The starting design is a 63-residue minibinder that lays two helices against a bacterial VWFA domain-containing protein. Every structure and outcome described here is a computed prediction, not a laboratory measurement.

Target sequence: MNNNLTEIIFLLDRSGSMAGLENDTIGGFNGFVKKQAELGPAKVTTVLFDDRCEILHNGIRAETASLSSKEYFTRGNTALLDAVGKTIKDVKKRIKSSEADRPDKVIFVITTDGLENASREYTYQDIKDKIEKQTKKHGWEFIFMGANIDVAKESANLGIKADMSFCYEASVAGTAAMFSKASGLVGSLREKE

Starting binder sequence: QLTEEEKTRIVHQARRERKEQRKAEFAARLASGISLAEAEEEDDAQEDEDDDFNRALREYLSQ

Here is the predicted structure of the unmutated complex.
Amino acid sequence: MNNNLTEIIFLLDRSGSMAGLENDTIGGFNGFVKKQAELGPAKVTTVLFDDRCEILHNGIRAETASLSSKEYFTRGNTALLDAVGKTIKDVKKRIKSSEADRPDKVIFVITTDGLENASREYTYQDIKDKIEKQTKKHGWEFIFMGANIDVAKESANLGIKADMSFCYEASVAGTAAMFSKASGLVGSLREKE
Amino acid sequence: QLTEEEKTRIVHQARRERKEQRKAEFAARLASGISLAEAEEEDDAQEDEDDDFNRALREYLSQ
């Protein structure tokens, strides 16, 4: 019996620059997760970040994961590096301690509409080292979606492959297109051998 | 009295120093004859401990 379980780790920027896009982000995220649940066995870890990060969903079944305006509201700055670093550490630790339900694939989707400006623990080099190590040693996949920034420069600084890094427009249509793109990419990665 | 910037600098320096220590230990362990897989597992464990140390250091500096 081939289980083919995928865990999708979604980091959602909820800094003040996301103001006005809350409903589109909520709808896009919920649509993304629903599609992933329809494709096969999936777990979701959802991290919301601004100056700090909050784990909203921690390795739960995709069909039970949802986002609402009670959780997603915009404020503060963008502590991207700390969010990524803490999430990698926490996911590694949880997977290591759980033998019966380990995912066959781990896929990060990192979204932001601004540059890192608030991290207090991790540097770019720390994150680059961690991402490259998890990619090379464990086959983790990292997708970067950025608006209003130089995505090529930011993804290179993070150690994310250029062909897994994409621009989107911070607008109603652009946000919808971003979640649709992410769904297609994750779907393709889940089918890879 | 440390500013947030000074606390961040201290934490970043500690991370660099501990990273250099891990690199040296990794090389020494490989030279001692353990497998690459074993050395990588040891390095992963030490990296996790270093992250815990640096977080605790940040908390200590904030007291």
């Amino acid at each position: 019996m081939n289980n083919n379980l995928t865990e999708i780790i979604f980091l959602l920027d909820r800094s003040g620059s996301m103001a006005g896009l809350e409903n589109d982000t909520i709808g896009g995220f919920n649509g993304f997760v629903k599609k992933q649940a329809e494709l096969g066995p999936a777990k979701v870890t959802t991290v919301l970040f601004d100056d700090r990060c909050e784990i909203l969903h921690n390795g739960i079944r995709a069909e039970t994961a949802s986002l609402s305006s009670k959780e997603y509201f915009t404020r503060g700055n963008t502590a991207l590096l700390d969010a990524v670093g803490k999430t990698i550490k926490d996911v590694k630790k949880r997977i290591k301690s759980s033998e019966a339900d380990r995912p066959d694939k781990v896929i990060f989707v990192i979204t932001t509409d601004g540059l890192e400006n608030a991290s207090r623990e991790y540097t770019y080099q720390d994150i680059k080292d961690k991402i490259e190590k998890q990619t090379k040693k464990h086959g983790w996949e990292f997708i970067f979606m950025g608006a209003n920034i130089d995505v090529a420069k930011e993804s290179a600084n993070l150690g994310i492959k250029a062909d897994m890094s994409f621009c989107y427009e911070a607008s109603v249509a652009g946000t919808a297109a971003m979640f649709s793109k992410a769904s297609g990419l994750v779907g393709s990665l889940r089918e890879k051998e | 009295q440390l500013t947030e910037e000074e606390k961040t600098r201290i934490v970043h320096q500690a991370r660099r120093e501990r990273k250099e220590q891990r690199k040296a230990e990794f090389a020494a362990r490989l030279a001692s004859g353990i497998s690459l897989a074993e050395a990588e597992e040891e390095d992963d464990a030490q990296e996790d401990e270093d992250d815990d140390f640096n977080r605790a250091l940040r908390e200590y500096l904030s007291q």

Binder helix 1 runs along the target's loop R120–T123 and the helix that follows it: E4 pairs with R120, H12 rests on T123, and R15 and K19 form salt bridges with D126 and D129. Binder helix 2 turns a row of acidic side chains toward the target's lysines K89, K92, K130, K133 and K137. Throughout, residues numbered 82 or higher belong to the target, and the rest to the binder. Each mutant is built from and compared with the best design so far, called the baseline.

## Mutant 1: E4R, D48L, R55S

Together, E4R, D48L and R55S are expected to enhance affinity greatly. D48 forms a salt bridge with K92, whereas L48 lies against K89, K92 and K93. Lysine has a long hydrocarbon stem beneath its charge, so a cluster of lysines can plausibly accommodate leucine. S55 replaces a salt bridge to E121 with hydrogen bonds to E121 and K89, while R4 touches R120 despite their like charges. Elsewhere, V11 meets E121 and D52 gains a salt bridge to K93. No single substitution can be credited, and all three enter the baseline.

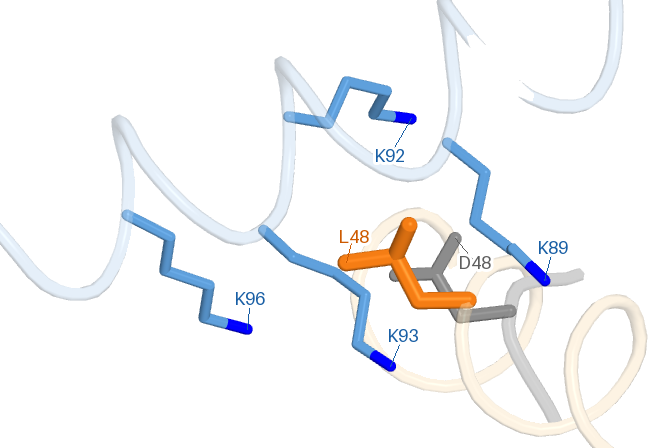
D48L beside target K89, K92, K93 and K96, with the old side chain gray, the new one orange and target residues blue. These views use one predicted model apiece and draw its polar contacts as dashes; the text follows the consensus of the predictions, so the two can differ.

## Mutant 2: V11T

V11T is expected to hurt. Valine and threonine are similar in shape, and both rest against E121, so the contacts do not explain the difference. One possibility is that a hydroxyl group fits this spot less well than a methyl. The baseline keeps V11.

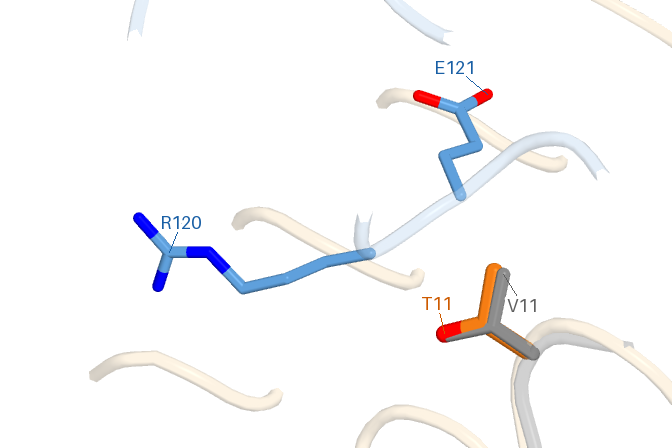
V11T near target R120 and E121.

## Mutant 3: E40L, E47R, D52N

The combination of E40L, E47R and D52N is expected to reduce affinity sharply. In the baseline, E40 pairs with K137, E47 with K92, K130 and K133, and D52 with K89 and K93. The mutant cannot be placed reliably on the target. Removing two negative charges and reversing another probably spoils the match to the lysines, and the set is discarded.

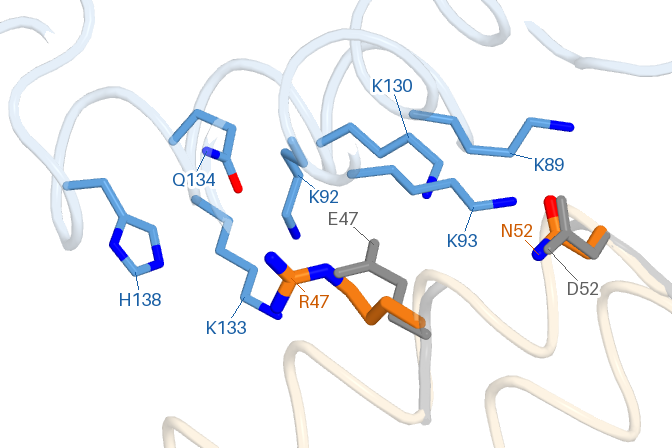
E47R and D52N, overlaid on the earlier pose, among target K89, K92, K93, K130 and K133.

## Mutant 4: N54V

On its own, N54V is expected to help. Both side chains only graze E121, so direct contact offers little explanation. Valine may suit the local packing or the helix better than asparagine does. V54 joins the baseline.

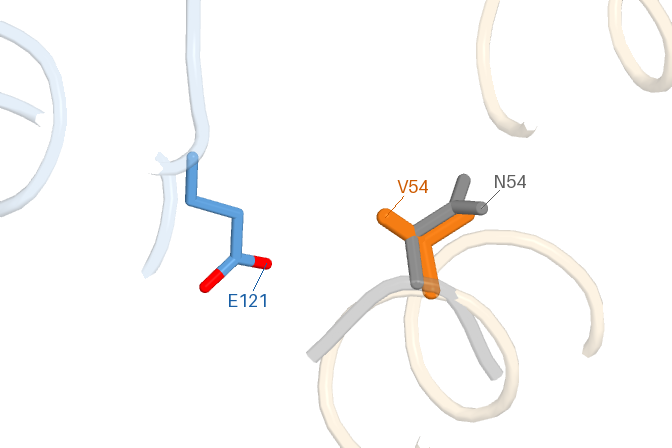
N54V next to target E121.

## Mutant 5: R15H, K19E, E40N

R15H, K19E and E40N are expected to leave affinity about unchanged. H15 gives up arginine's salt bridges to E121 and D126 but still touches both, with a hydrogen bond to E121. E19 sits near the like charge of D129, the former partner of K19, yet pairs with K133. N40 keeps contact with K137 through a backbone hydrogen bond, while D43 takes over the salt bridge. Gains and losses may roughly cancel, and the baseline stands.

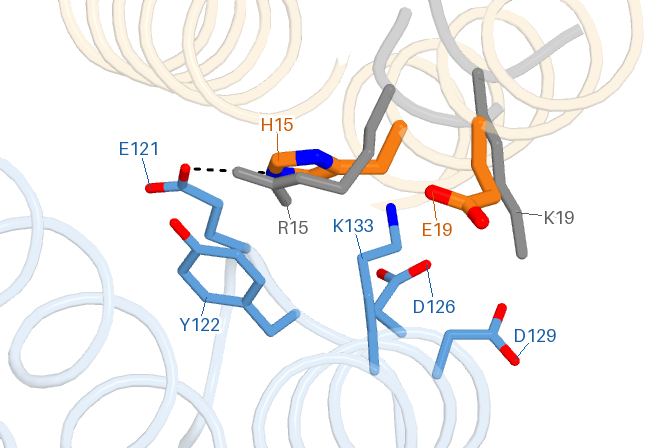
R15H and K19E with target E121, Y122, D126, D129 and K133.

## Mutant 6: R4G, D51E, D52L

Making R4G, D51E and D52L together is expected to hurt badly, and no dependable binding mode emerges. Leucine cannot reproduce the salt bridges of D52 to K89 and K93. Glycine removes the side chain that touches R120 and may loosen helix 1, while lengthening D51 could disturb its pairing with K130. Any of these might be responsible, and none is kept.

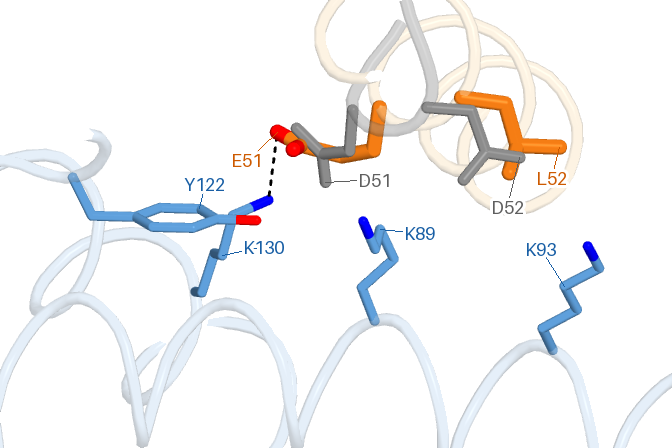
D51E and D52L with target K89, K93, Y122 and K130.

## Mutant 7: R4L, H12F, D43E, D52E

The substitutions R4L, H12F, D43E and D52E are expected to enhance affinity. Where H12 touches only T123, F12 spreads across R120, E121, Y122 and T123, suggesting that a nonpolar ring suits this loop. L4 stays against R120 without placing a positive charge beside it. E43 and E52 preserve the salt bridges of the shorter aspartates, and E52 also leans on K89, although it approaches the acidic D90. In addition, T8 meets R120 and R58 pairs with D82. The contributions cannot be separated, and all four substitutions pass into the baseline.

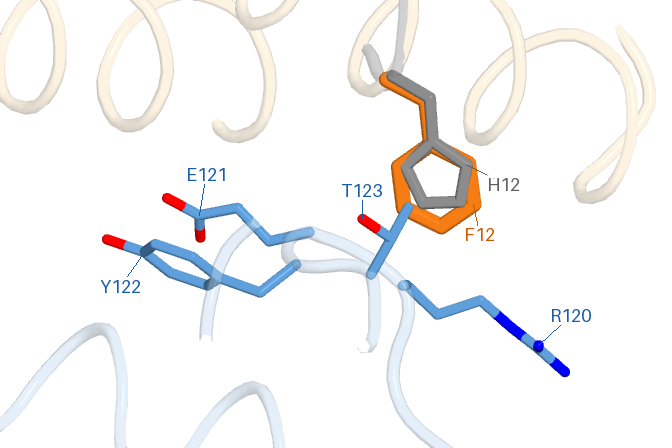
H12F against target R120, E121, Y122 and T123.

## Mutant 8: V54Y

V54Y is expected to reduce affinity substantially. Tyrosine, like valine, only brushes E121, but the E40–K137 and R58–D82 salt bridges disappear while K19 gains one with D126. The bulky ring may shift how the binder sits, though its own contacts do not account for so large an effect. Valine stays.

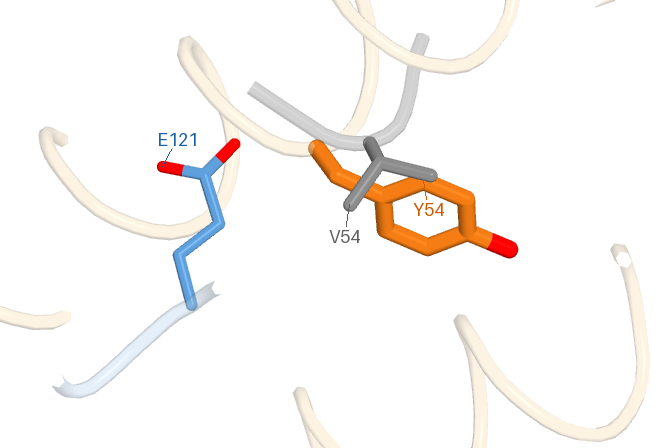
V54Y beside target E121.

## Mutant 9: F12K, E40K, E43I, D44L

As a group, F12K, E40K, E43I and D44L are expected to hurt severely. The binder's position becomes uncertain, so only the old contacts offer clues. F12K trades the ring covering the loop for a positive charge near R120. The other substitutions remove the acids that pair with K133 and K137. Both helices probably suffer, and the baseline is retained.

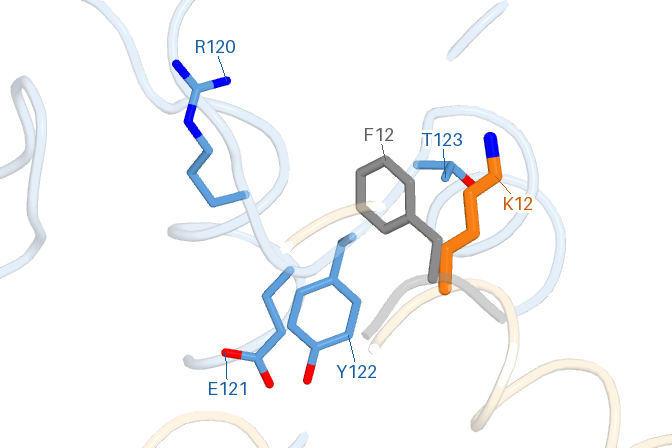
F12K, superimposed on the earlier pose, with target R120, E121, Y122 and T123.

## Mutant 10: L4E, E52D, V54N

L4E, E52D and V54N restore three starting residues and are expected to reduce affinity. E4 regains its salt bridge to R120, and D52 still pairs with K89 and K93, but N54 has no stable target contact. Meanwhile V11 loses its contact with E121, and the R15–E121 and R58–D82 salt bridges break. The result is consistent with the earlier benefit of V54, and it shows that adding a salt bridge need not improve a design. The reversions are dropped.

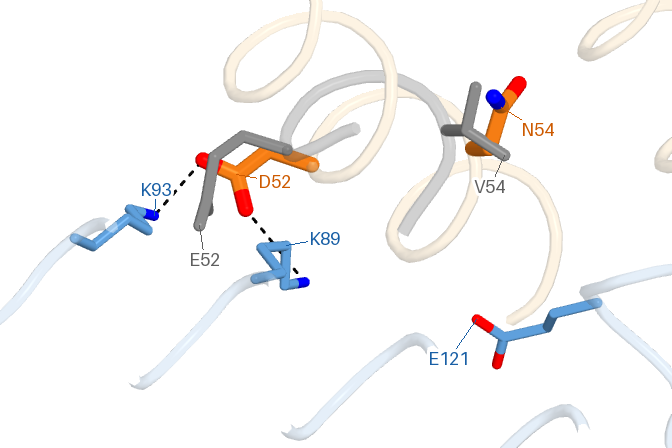
E52D and V54N with target K89, K93 and E121.

## Mutant 11: F12H, K19Q, E47S, E52R

Combining F12H, K19Q, E47S and E52R is expected to reduce affinity greatly. The prediction settles on no convincing complex. Glutamine and serine lack the charges that pair K19 with D129 and E47 with its lysines, and R52 would bring a positive charge toward K89 and K93. Histidine may also cover less of the loop than phenylalanine. The baseline is unchanged.

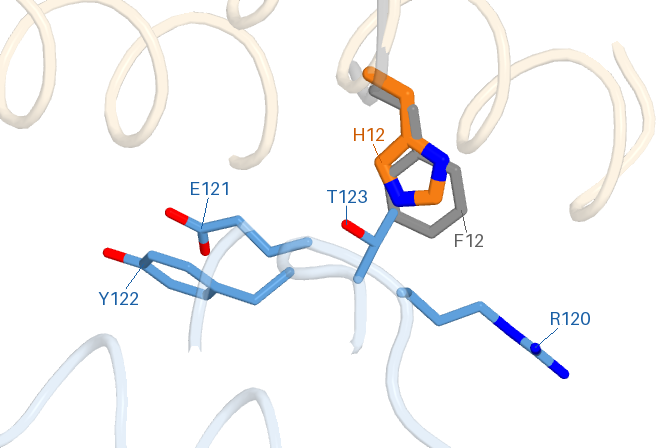
F12H, placed on the earlier pose, beside target R120, E121, Y122 and T123.

## Mutant 12: L4P, E47Y, E52D

L4P, E47Y and E52D are expected to hurt considerably, leaving no trustworthy placement. Aspartate at position 52 pairs with K89 and K93 in earlier designs, so it is the least likely cause. More plausibly, tyrosine cannot replace the charge of E47 among K92, K130 and K133, or proline alters the start of helix 1 near R120. This mutant is set aside.

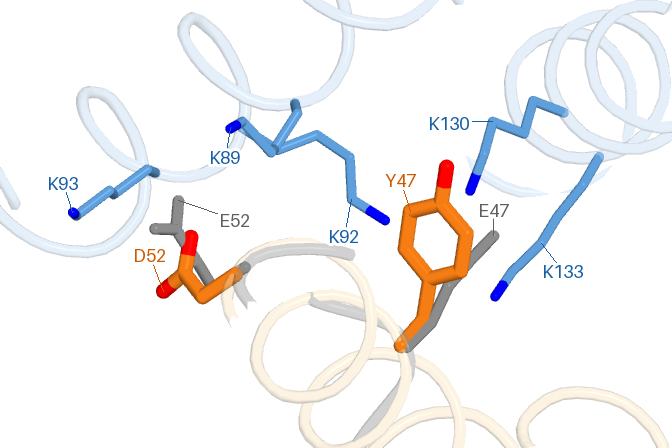
E47Y and E52D, overlaid on the earlier pose, with target K89, K92, K93, K130 and K133.

## Mutant 13: K19T, E43L, E47M, E52R

The set K19T, E43L, E47M and E52R is expected to reduce affinity steeply. Every replaced residue forms salt bridges in the baseline, and the mutant has no well-defined position on the target. Leucine and methionine could in principle lie along lysine stems, as L48 does, but here they apparently cannot offset the lost and reversed charges. Nothing is carried forward.

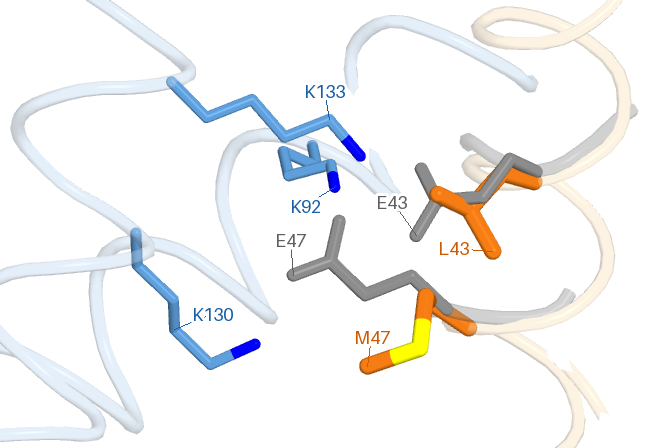
E47M and E43L, mapped onto the earlier pose, near target K92, K130 and K133.

## Mutant 14: R15M, A45L, E47Y, E52Y

Introduced together, R15M, A45L, E47Y and E52Y are expected to hurt greatly, and the modelled complex is unreliable. Methionine lacks the charge that links R15 to E121 and D126, and the tyrosines replace acids facing the lysines. A45 scarcely reaches K96, and anything leucine adds there seems insufficient to compensate. The baseline holds.

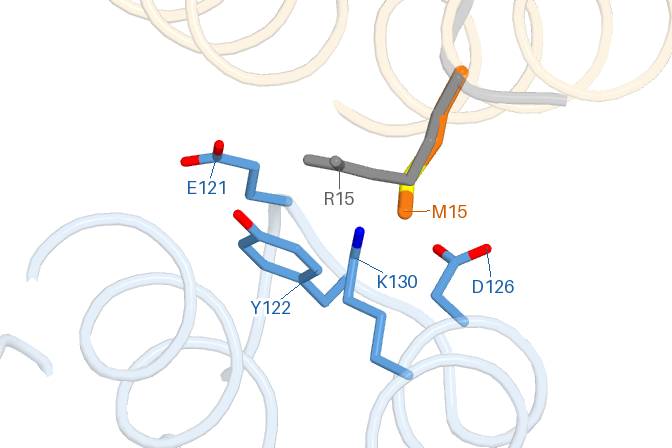
R15M, superimposed on the earlier pose, with target E121, Y122, D126 and K130.

## Mutant 15: E47L

E47L alone is expected to reduce affinity sharply. Without the carboxylate that links K92, K130 and K133, the binder can no longer be positioned with confidence. These lysines come from two target helices, and an acid between them probably offsets their crowded positive charge. Loss of E47 could therefore suffice to explain mutants 3 and 11 through 14, although their other substitutions may also hurt. E47 is retained.

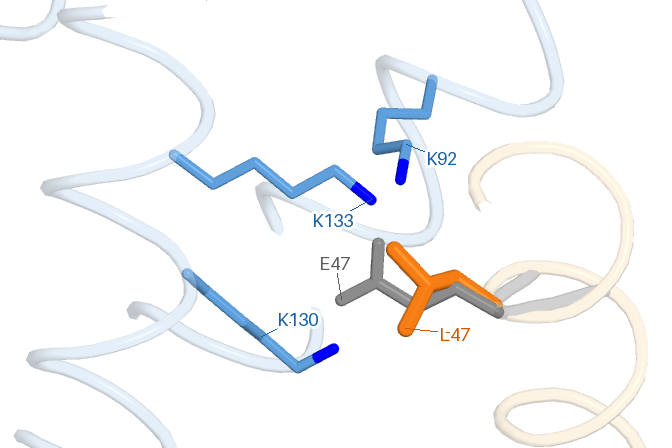
E47L, laid over the earlier pose, among target K92, K130 and K133.

## Mutant 16: E43F, S55E, R58L

E43F, S55E and R58L are expected to hurt. E55 turns serine's hydrogen bond with K89 into a salt bridge. However, F43 makes only glancing contact with K133, and L58 loses the salt bridges to D82 and E121 while hardly reaching the loop. The new charge pair seems not to repay those lost, so the baseline remains.

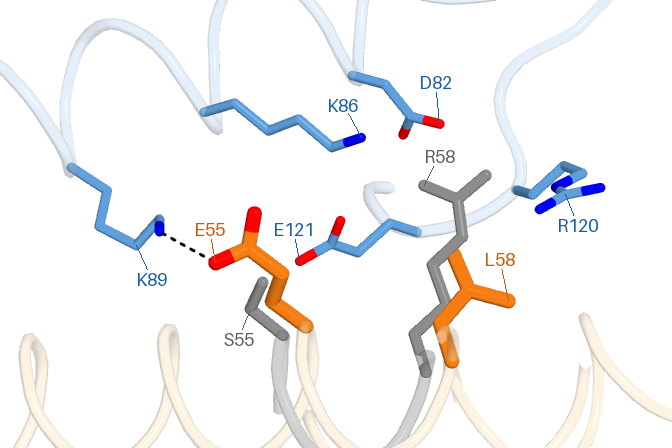
R58L and S55E with target D82, K86, K89, R120 and E121.

## The resulting design

The best design overall is mutant 7, which is expected to have much higher affinity than the start and has a confidently predicted interface. Relative to the start, it carries E4L, H12F, D43E, D48L, D52E, N54V and R55S.

Final binder sequence: QLTLEEKTRIVFQARRERKEQRKAEFAARLASGISLAEAEEEEDAQELEDDEFVSALREYLSQ

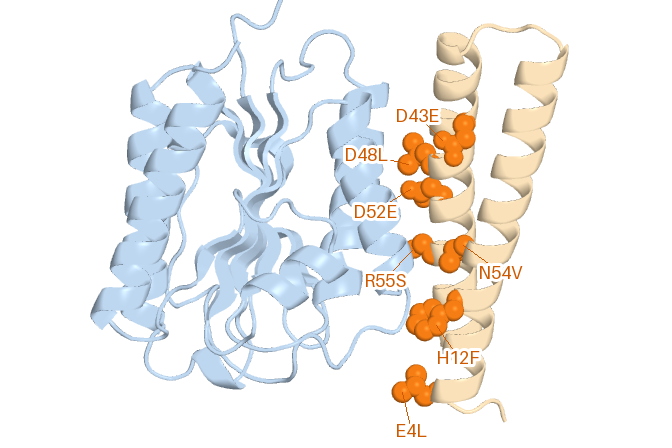
The whole final complex, with the target pale blue, the binder pale orange and side chains that differ from the start as orange spheres.

The predictions favor a binder whose helix 2 presents an acidic face to the target's lysines. Glutamate at position 47 has the clearest support, with acids at 40, 43, 44, 51 and 52 extending the match. Opposite the target's acidic residues, the favored design places R15, K19 and R58, although positions 15, 19 and 40 tolerate one joint change to other polar residues.

Nonpolar side chains are favored at particular sites: leucine at 48 against K89 and K93, phenylalanine at 12 across the R120–T123 loop, leucine at 4 beside R120, and valines at 11 and 54 near E121. A small polar serine at 55 completes this arrangement. Of these, only the valines are supported by single substitutions. The predictions argue against threonine at 11, bulky tyrosine at 54 and, above all, replacing E47 or stripping several acids from the face that meets the lysines.